The target, a bacterial TfoX C-terminal domain-containing protein (possibly one domain of it): MKISDMRGLGPKSSERLSAVGIDTAEKLEEIGAVAAYRLLSDAFPDWVSPNALWGMQAALMEIDWRQLPRELKDQLLDELES

The starting binder, a nanobody of 120 residues: EVQLVESGGGVVQPGRSLRLSCAASGFTDSFPFMHWVRQAPGKGLEWIGSILILGTKYYNPSLKSLVTISRDDSTNTLYLQMNSLRAEDTAIYYCARLGPGGGPFTFAYWGKGTLVTVSS

Backbone model:
């Protein structure tokens, strides 16, 4: 599945993820949203915001980012800070 | 039509283990992204964990040491293993698939739930 076919991810997200080697939904799930966020932060420091992390995680779960459980968001932030 | 049927609930003593099942049918593709949630008496919904299409799992950190989610794609069955059960784990347990919507726990498909009562 292409990144651009995922819920809530568009052509710009697809371009940037592809630039860091993540060009399918399966690859994004394998590496995880936090690791992808780190790769994007390194490659595109001017683009990255916390919304990018929420967007990628929600896309993996086929939900809107507003539907992310609070406990999961806390877990992702803890993982990012470790 | 998507249907989700939970089973495996019952009355158990504290400290015991219990495995819940969620039989899923009516999906048009492979077994989809699935979630376990519970509702204790007089409380709101609490997210337990989720399993993604490749089998990646996420858990509520407060429950992570007590629960394990697994899936059998050949039977379209989702499982929740619960260990070291406590009285506060008494709840109705649901499997669910989230759908389009704006709020947390806006589920498109729910089972009827299975009741787990932890009591001596």
């Amino acid at each position: 599945m292409k990144i651009s076919d995922m819920r809530g991810l568009g052509p710009k997200s697809s371009e940037r993820l592809s630039a860091v080697g993540i060009d399918t939904a399966e690859k994004l799930e394998e590496i995880g949203a936090v690791a992808a966020y780190r790769l994007l932060s390194d490659a595109f420091p001017d683009w990255v915001s916390p919304n990018a992390l929420w967007g990628m995680q929600a896309a993996l779960m086929e939900i809107d980012w507003r539907q992310l459980p609070r406990e999961l968001k806390d877990q992702l932030l803890d993982e990012l800070e470790s | 039509e998507v249907q989700l049927v939970e089973s495996g609930g019952g009355v158990v003593q504290p400290g015991r283990s219990l495995r819940l099942s969620c039989a899923a049918s009516g999906f048009t593709d492979s077994f989809p992204f699935m979630h376990w949630v519970r509702q204790a008496p007089g409380k709101g919904l609490e997210w337990i964990g989720s399993i993604l299409i490749l089998g990646t799992k996420y858990y509520n950190p407060s429950l992570k040491s007590l629960v394990t989610i697994s899936r059998d794609d050949s039977t379209n069955t989702l499982y929740l293993q619960m260990n070291s059960l406590r009285a506060e784990d008494t709840a109705i347990y649901y499997c669910a698939r989230l759908g389009p919507g704006g709020g947390p726990f806006t589920f498109a498909y729910w089972g009827k739930g299975t009741l787990v009562t932890v009591s001596s």

The site combined helices and loops. The target's helices supplied the acidic E26, E29, E30 and E71, the polar Q57 and Q75, and the nonpolar L60, M61, L72 and L76, while its loops supplied R7, E62, I63, Q67 and P69. Residues are numbered sequentially along each chain, not by an antibody scheme. All structures and outcomes here were computed, and no affinity was measured. Each step made changes to the baseline, meaning the best binder up to that point.

The first step, L52W+L54D, put a large aromatic ring and a negative charge into CDR2. The starting design could not be placed reliably on the target, so the partners of these leucines, as of all its residues, were unknown. The predicted binding outlook was negative. The variant had no dependable placement either, and the effects of bulk and charge could not be separated.

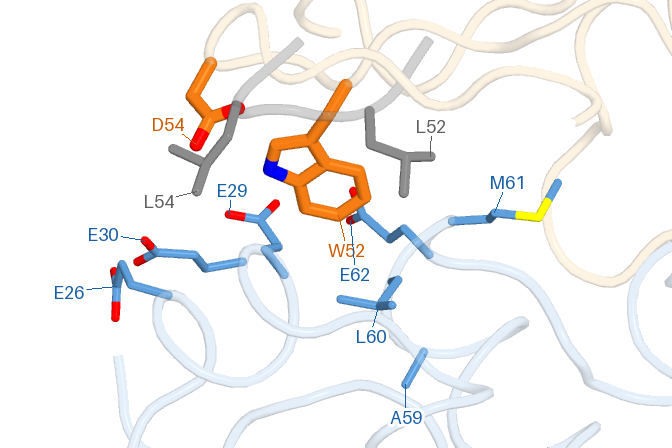
L52W+L54D is shown near target E26, E29, E30 and A59 to E62, with old side chains in gray, new ones in orange and target residues in blue. Here and below, any dashes link polar atoms that lie close in one sampled model; the text counts only contacts that most of the models share.

T56K replaced a short hydroxyl-bearing side chain in CDR2 with a long, positively charged one. Applied to the baseline, it was predicted to be neutral for binding, and it was not kept. The lysine had no assignable partner, and the added charge brought no evident benefit against a site rich in glutamate.

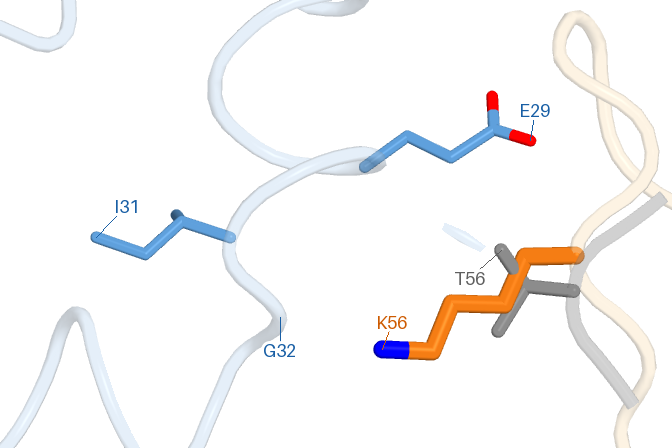
T56K is shown with target E29, I31 and G32.

L54T+F105N exchanged two hydrophobic side chains, in CDR2 and CDR3 respectively, for smaller polar ones. The model indicated a weaker interface. Loss of nonpolar surface was a plausible cause, but the geometry remained uncertain and neither change was tested alone.

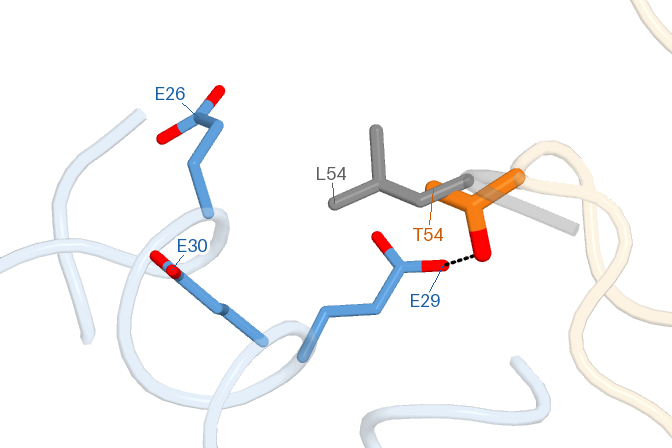
L54T is shown with target E26, E29 and E30.

T106Q lengthened a polar side chain in CDR3 and removed its branch next to the backbone. Compared with the baseline, its predicted binding was equivalent. No contacts could be established for the glutamine, and the threonine stayed.

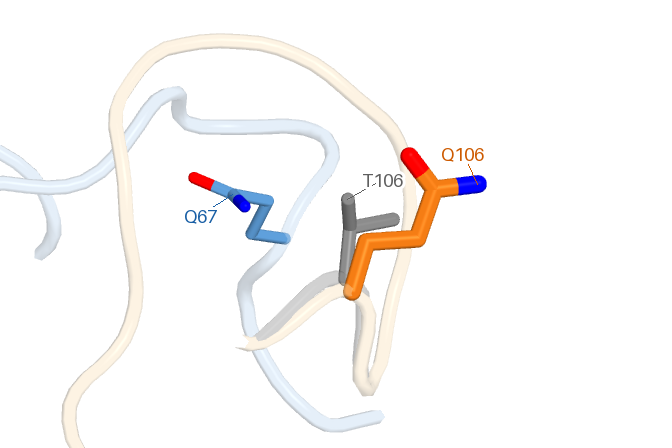
T106Q is shown with target Q67.

L52F+L98V enlarged a CDR2 leucine and shortened a CDR3 leucine, keeping both positions hydrophobic. The computed outlook for binding was neutral, and the pair was set aside. With the complex still ill defined, two harmless changes could not be told from two that offset each other.

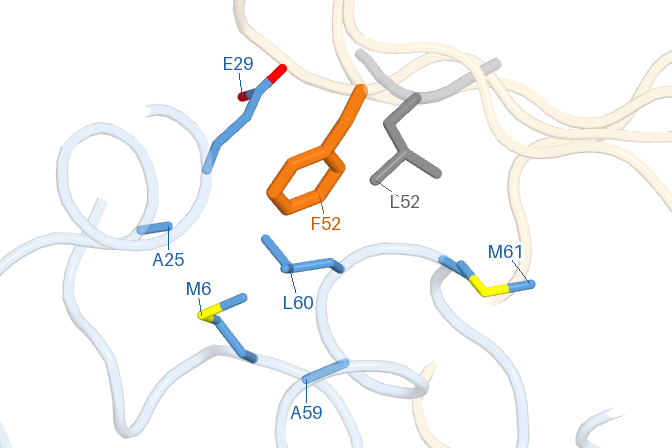
L52F is shown with target M6, A25, E29, A59, L60 and M61.

L52W+I53V again placed tryptophan in CDR2, this time trimming its neighbor by one carbon. The pair was predicted to disfavor binding, and no reliable contacts emerged. Both variants carrying W52 had now fallen behind, which suggested that the indole was too bulky, although each had included a second change.

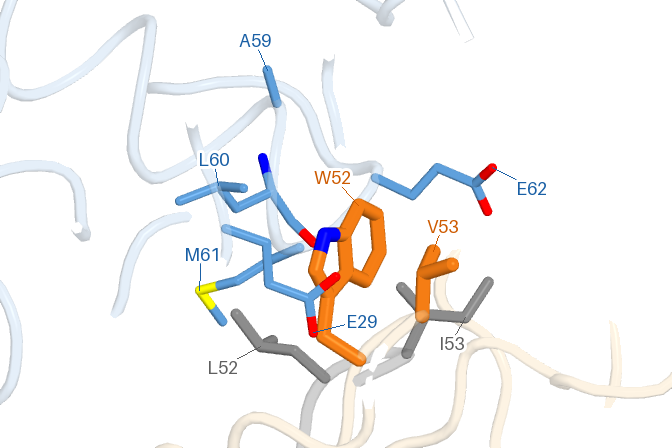
L52W+I53V is shown with target E29, A59, L60, M61 and E62.

H35V replaced a CDR1 imidazole, which can donate and accept hydrogen bonds, with a small branched hydrocarbon. In the model, this weakened the interface. The valine's surroundings were uncertain, but this single change implied that the shape or polarity of histidine was useful here.

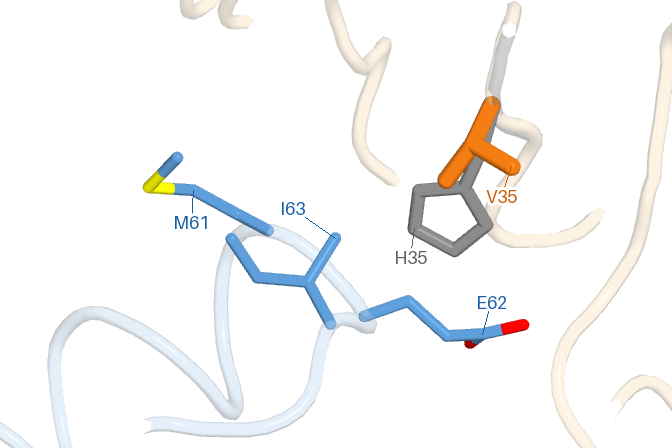
H35V is shown with target M61, E62 and I63, with the old binder laid onto the new pose.

L52H introduced a polar ring in place of the aliphatic CDR2 side chain. Its computed binding was judged worse than that of the baseline. No trustworthy contacts were available to explain this, though it was consistent with a preference for a moderately sized nonpolar residue.

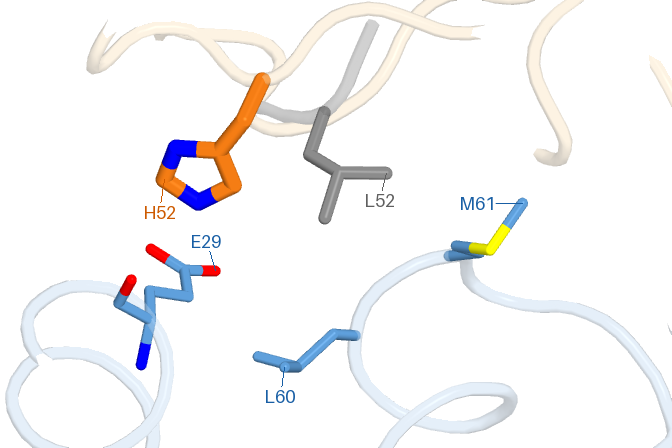
L52H is shown with target E29, L60 and M61.

L54K+Y58H gave CDR2 a positive charge and a smaller aromatic ring. The predicted binding outlook was neutral, so the starting design remained the baseline. Neither new residue could be located against the target with confidence. Lysine's long hydrocarbon stem may have stood in for leucine, but the paired change left that open.

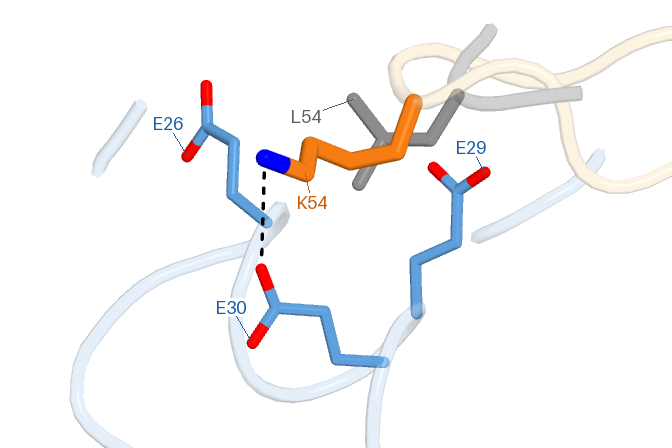
L54K is shown with target E26, E29 and E30.

G101T added a branched side chain at a flexible point in CDR3. Applied to the baseline, it made little difference to predicted binding and was not retained. The threonine only grazed target R7, apparently too lightly to matter.

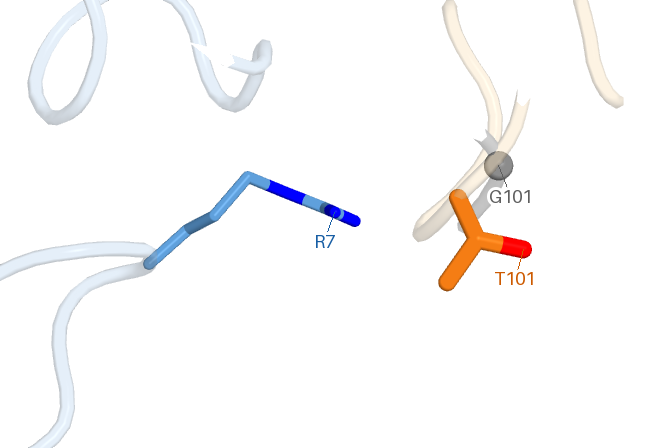
G101T is shown with target R7, with the old binder laid onto the new pose.

P32H+T106G replaced a rigid proline in CDR1 and removed a side chain in CDR3, neither with known partners. The model indicated a stronger interface, and this variant became the baseline. It had a definable position on the target, although binder H32 made no consistent contact and G106 merely brushed target R7 and Q67. Those contacts did not explain the gain. Greater backbone freedom may have let the loops settle, but neither change could be credited alone.

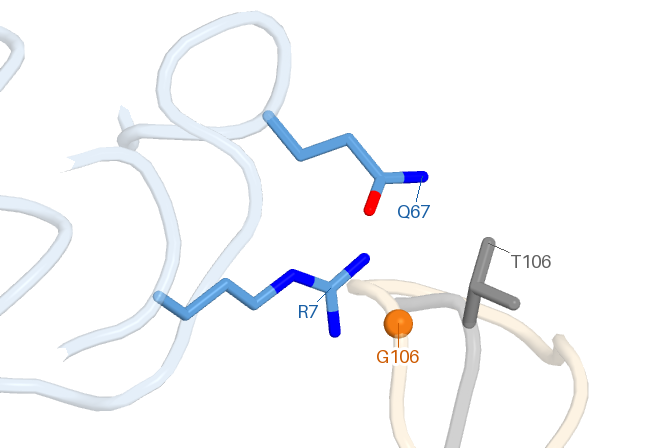
T106G is shown with target R7 and Q67, with the old binder laid onto the new pose.

L52I+L54N altered two CDR2 leucines whose roles were now visible. Binder L52 lay against target E29, L60 and M61, while L54 rested on target E26, E29 and E30 and hydrogen-bonded to E29 through its backbone. Predicted binding was judged far worse, and the variant could no longer be placed reliably. Moving the branch point at 52 may have spoiled the fit, or asparagine at 54 may have covered the glutamates' nonpolar stems poorly. Both leucines were kept.

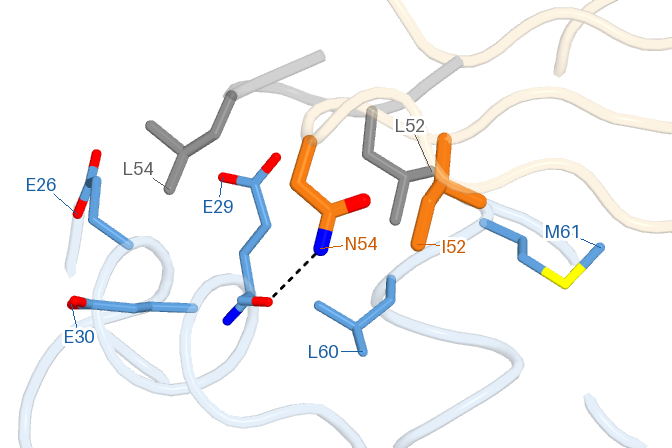
L52I+L54N is shown with target E26, E29, E30, L60 and M61.

H35I changed the CDR1 histidine that pressed against target M61 and formed a hydrogen bond to its backbone. The computed binding outlook was strongly negative, and the complex again lost its defined arrangement. Isoleucine, like the valine tried earlier, offered hydrophobic surface but no side-chain hydrogen bond. Together the two results suggested that this position needed a polar group directed at the target's backbone, even beside a methionine.

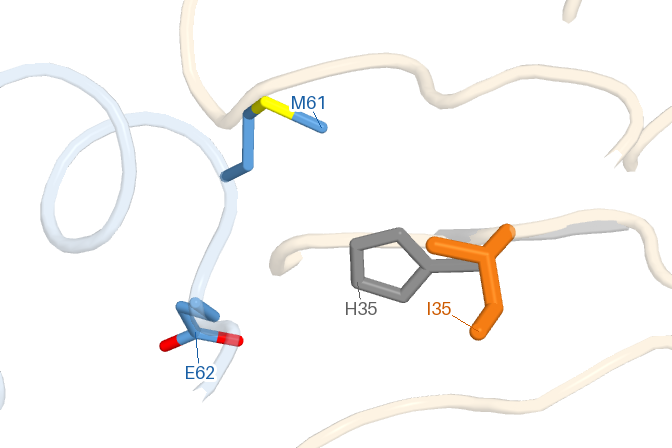
H35I is shown with target M61 and E62, with the variant laid onto the earlier design's pose.

F33A removed a CDR1 phenyl ring that touched target M1, L60 and E62. The change was predicted to favor binding by a large margin, and it was carried forward. Binder A33 sat against target M61 and E62 and made a backbone hydrogen bond to E62. Nearby, binder H32 gained both packing and a hydrogen bond with that glutamate, and binder H35 reached target I63. Contacts from binder I53 to target E26 and from binder F105 to target I63 were lost. The ring had probably held CDR1 away from the surface, whereas a methyl group let the loop come within hydrogen-bonding distance.

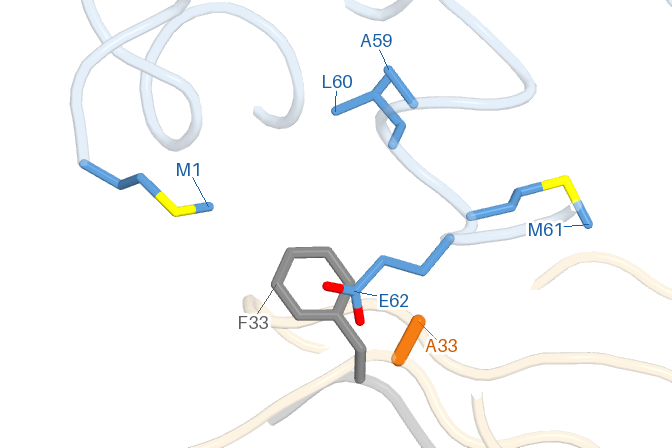
F33A is shown with target M1, A59, L60, M61 and E62.

F107Y added a hydroxyl to the CDR3 ring that leaned on target I63. The modelled interface weakened, and phenylalanine was retained. Tyrosine still met I63, but packing was lost between binder H35 and target I63 and between binder Y58 and target M61, as was a hydrogen bond joining the backbones of binder F105 and target D64. Accommodating the hydroxyl near a hydrophobic contact may have shifted the binder enough to loosen other parts of the interface.

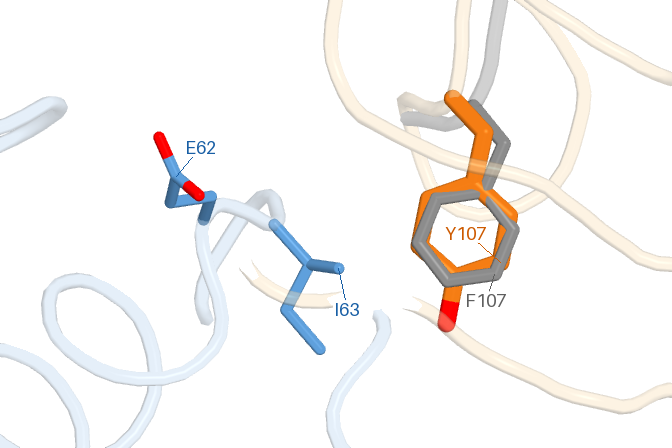
F107Y is shown with target E62 and I63.

L98G deleted a CDR3 side chain that lay against target R7 and E62. Set against the baseline, its predicted binding was better, and it became the new baseline. Glycine made only glancing contact with target E62 and I63. Binder W47, in the framework, gained packing with target E71 and lost it with M61, while binder A33 and H35 lost their packing with target E62 and I63, respectively. The contacts alone did not account for the improvement. Removing a bulky hydrocarbon from beside two charged residues may have relieved crowding.

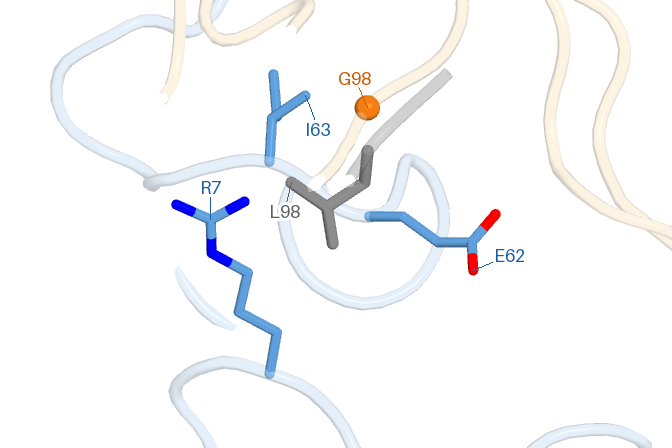
L98G is shown with target R7, E62 and I63.

G98A put a methyl group at the same position, where glycine had just skimmed target E62 and I63. The predicted binding outlook was negative, and glycine stayed. Alanine made firmer contact with target E62, but the hydrogen bond from binder H35 to the backbone of target M61 disappeared. Even a small side chain seemed to act as a spacer here, which would also fit the lack of gain from valine in the earlier paired change.

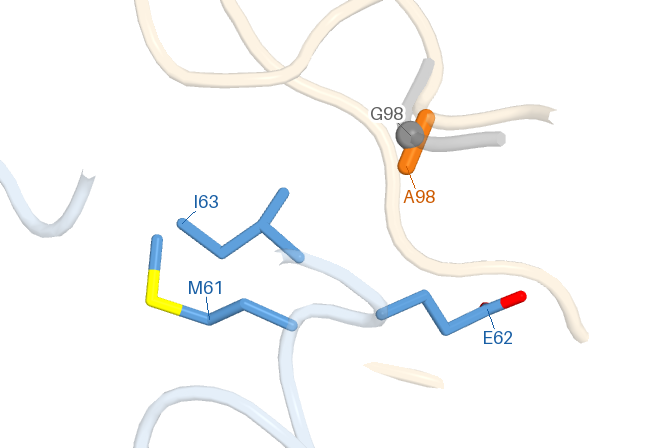
G98A is shown with target M61, E62 and I63.

H32Y+Y58A enlarged a ring in CDR1 and removed one from CDR2. Binder H32 had packed against and hydrogen-bonded to target E62, and binder Y58 had covered target Q57 and L72. The pair was predicted to disfavor binding heavily and was dropped. Y32 scarcely reached E62, and A58 kept only a trace of contact with L72. Binder L54 also lost target E30, and a new salt bridge from binder R97 to target E62 did not compensate. The missing hydrogen bond, the missing aromatic surface or both could have been responsible.

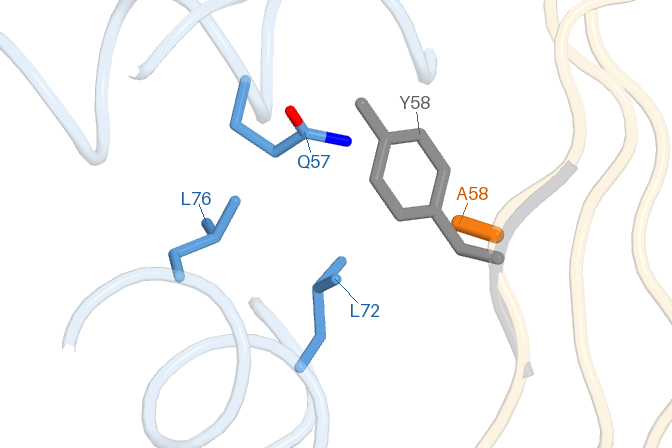
Y58A is shown with target Q57, L72 and L76.

The best design overall carried P32H+F33A+L98G+T106G, had a confidently modelled interface and was predicted to bind far better than the start: EVQLVESGGGVVQPGRSLRLSCAASGFTDSFHAMHWVRQAPGKGLEWIGSILILGTKYYNPSLKSLVTISRDDSTNTLYLQMNSLRAEDTAIYYCARGGPGGGPFGFAYWGKGTLVTVSS

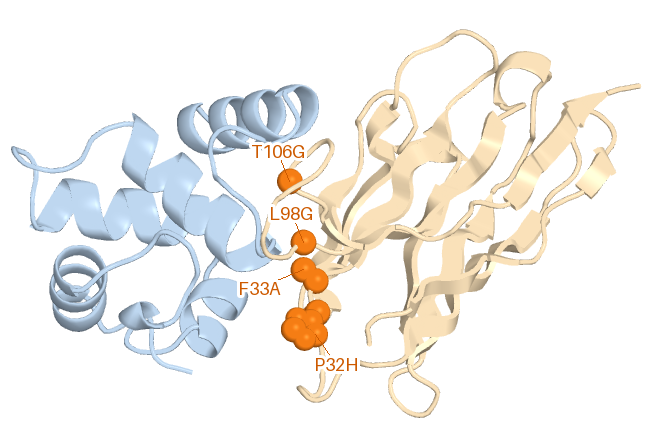
The final complex is shown with the target in pale blue, the binder in pale orange and the side chains that differ from the start as orange spheres.

The predictions favored a binder that brought its loops close enough to hydrogen-bond with two target glutamates. In CDR1, H32 and the backbone of A33 engaged target E62, while H35 held the backbone of target M61. In CDR2, the backbone from I53 to T56, together with the T56 side chain, converged on target E29. Nonpolar packing flanked these bonds, with binder L52 on target L60 and M61, and binder L54 across target E26, E29 and E30. The binder's aromatic residues extended the interface: Y58 met target Q57 and L72, F105 met P69, F107 met I63, and W47 met P69, E71 and L72. Binder N60 also touched target E71, and the backbone of binder G99 bonded to target R7.

The preferred side chains on the binder were therefore alanine at 33 and glycine at 98, apparently for close approach, histidine at 35 for hydrogen bonding, and leucine at 52 and phenylalanine at 107 for packing. H32, L54, Y58 and G106 were also favored, though only on the evidence of paired changes and modelled contacts. The predictions argued against bulk at 33 or 98, branched aliphatic residues at 35, histidine and probably tryptophan at 52, and a hydroxyl on the ring at 107. Short polar residues at 54 were suspect as well, since every pair containing one fell behind. Around target M61 and E62, added side-chain contact appeared to be a poor trade when it cost a hydrogen bond.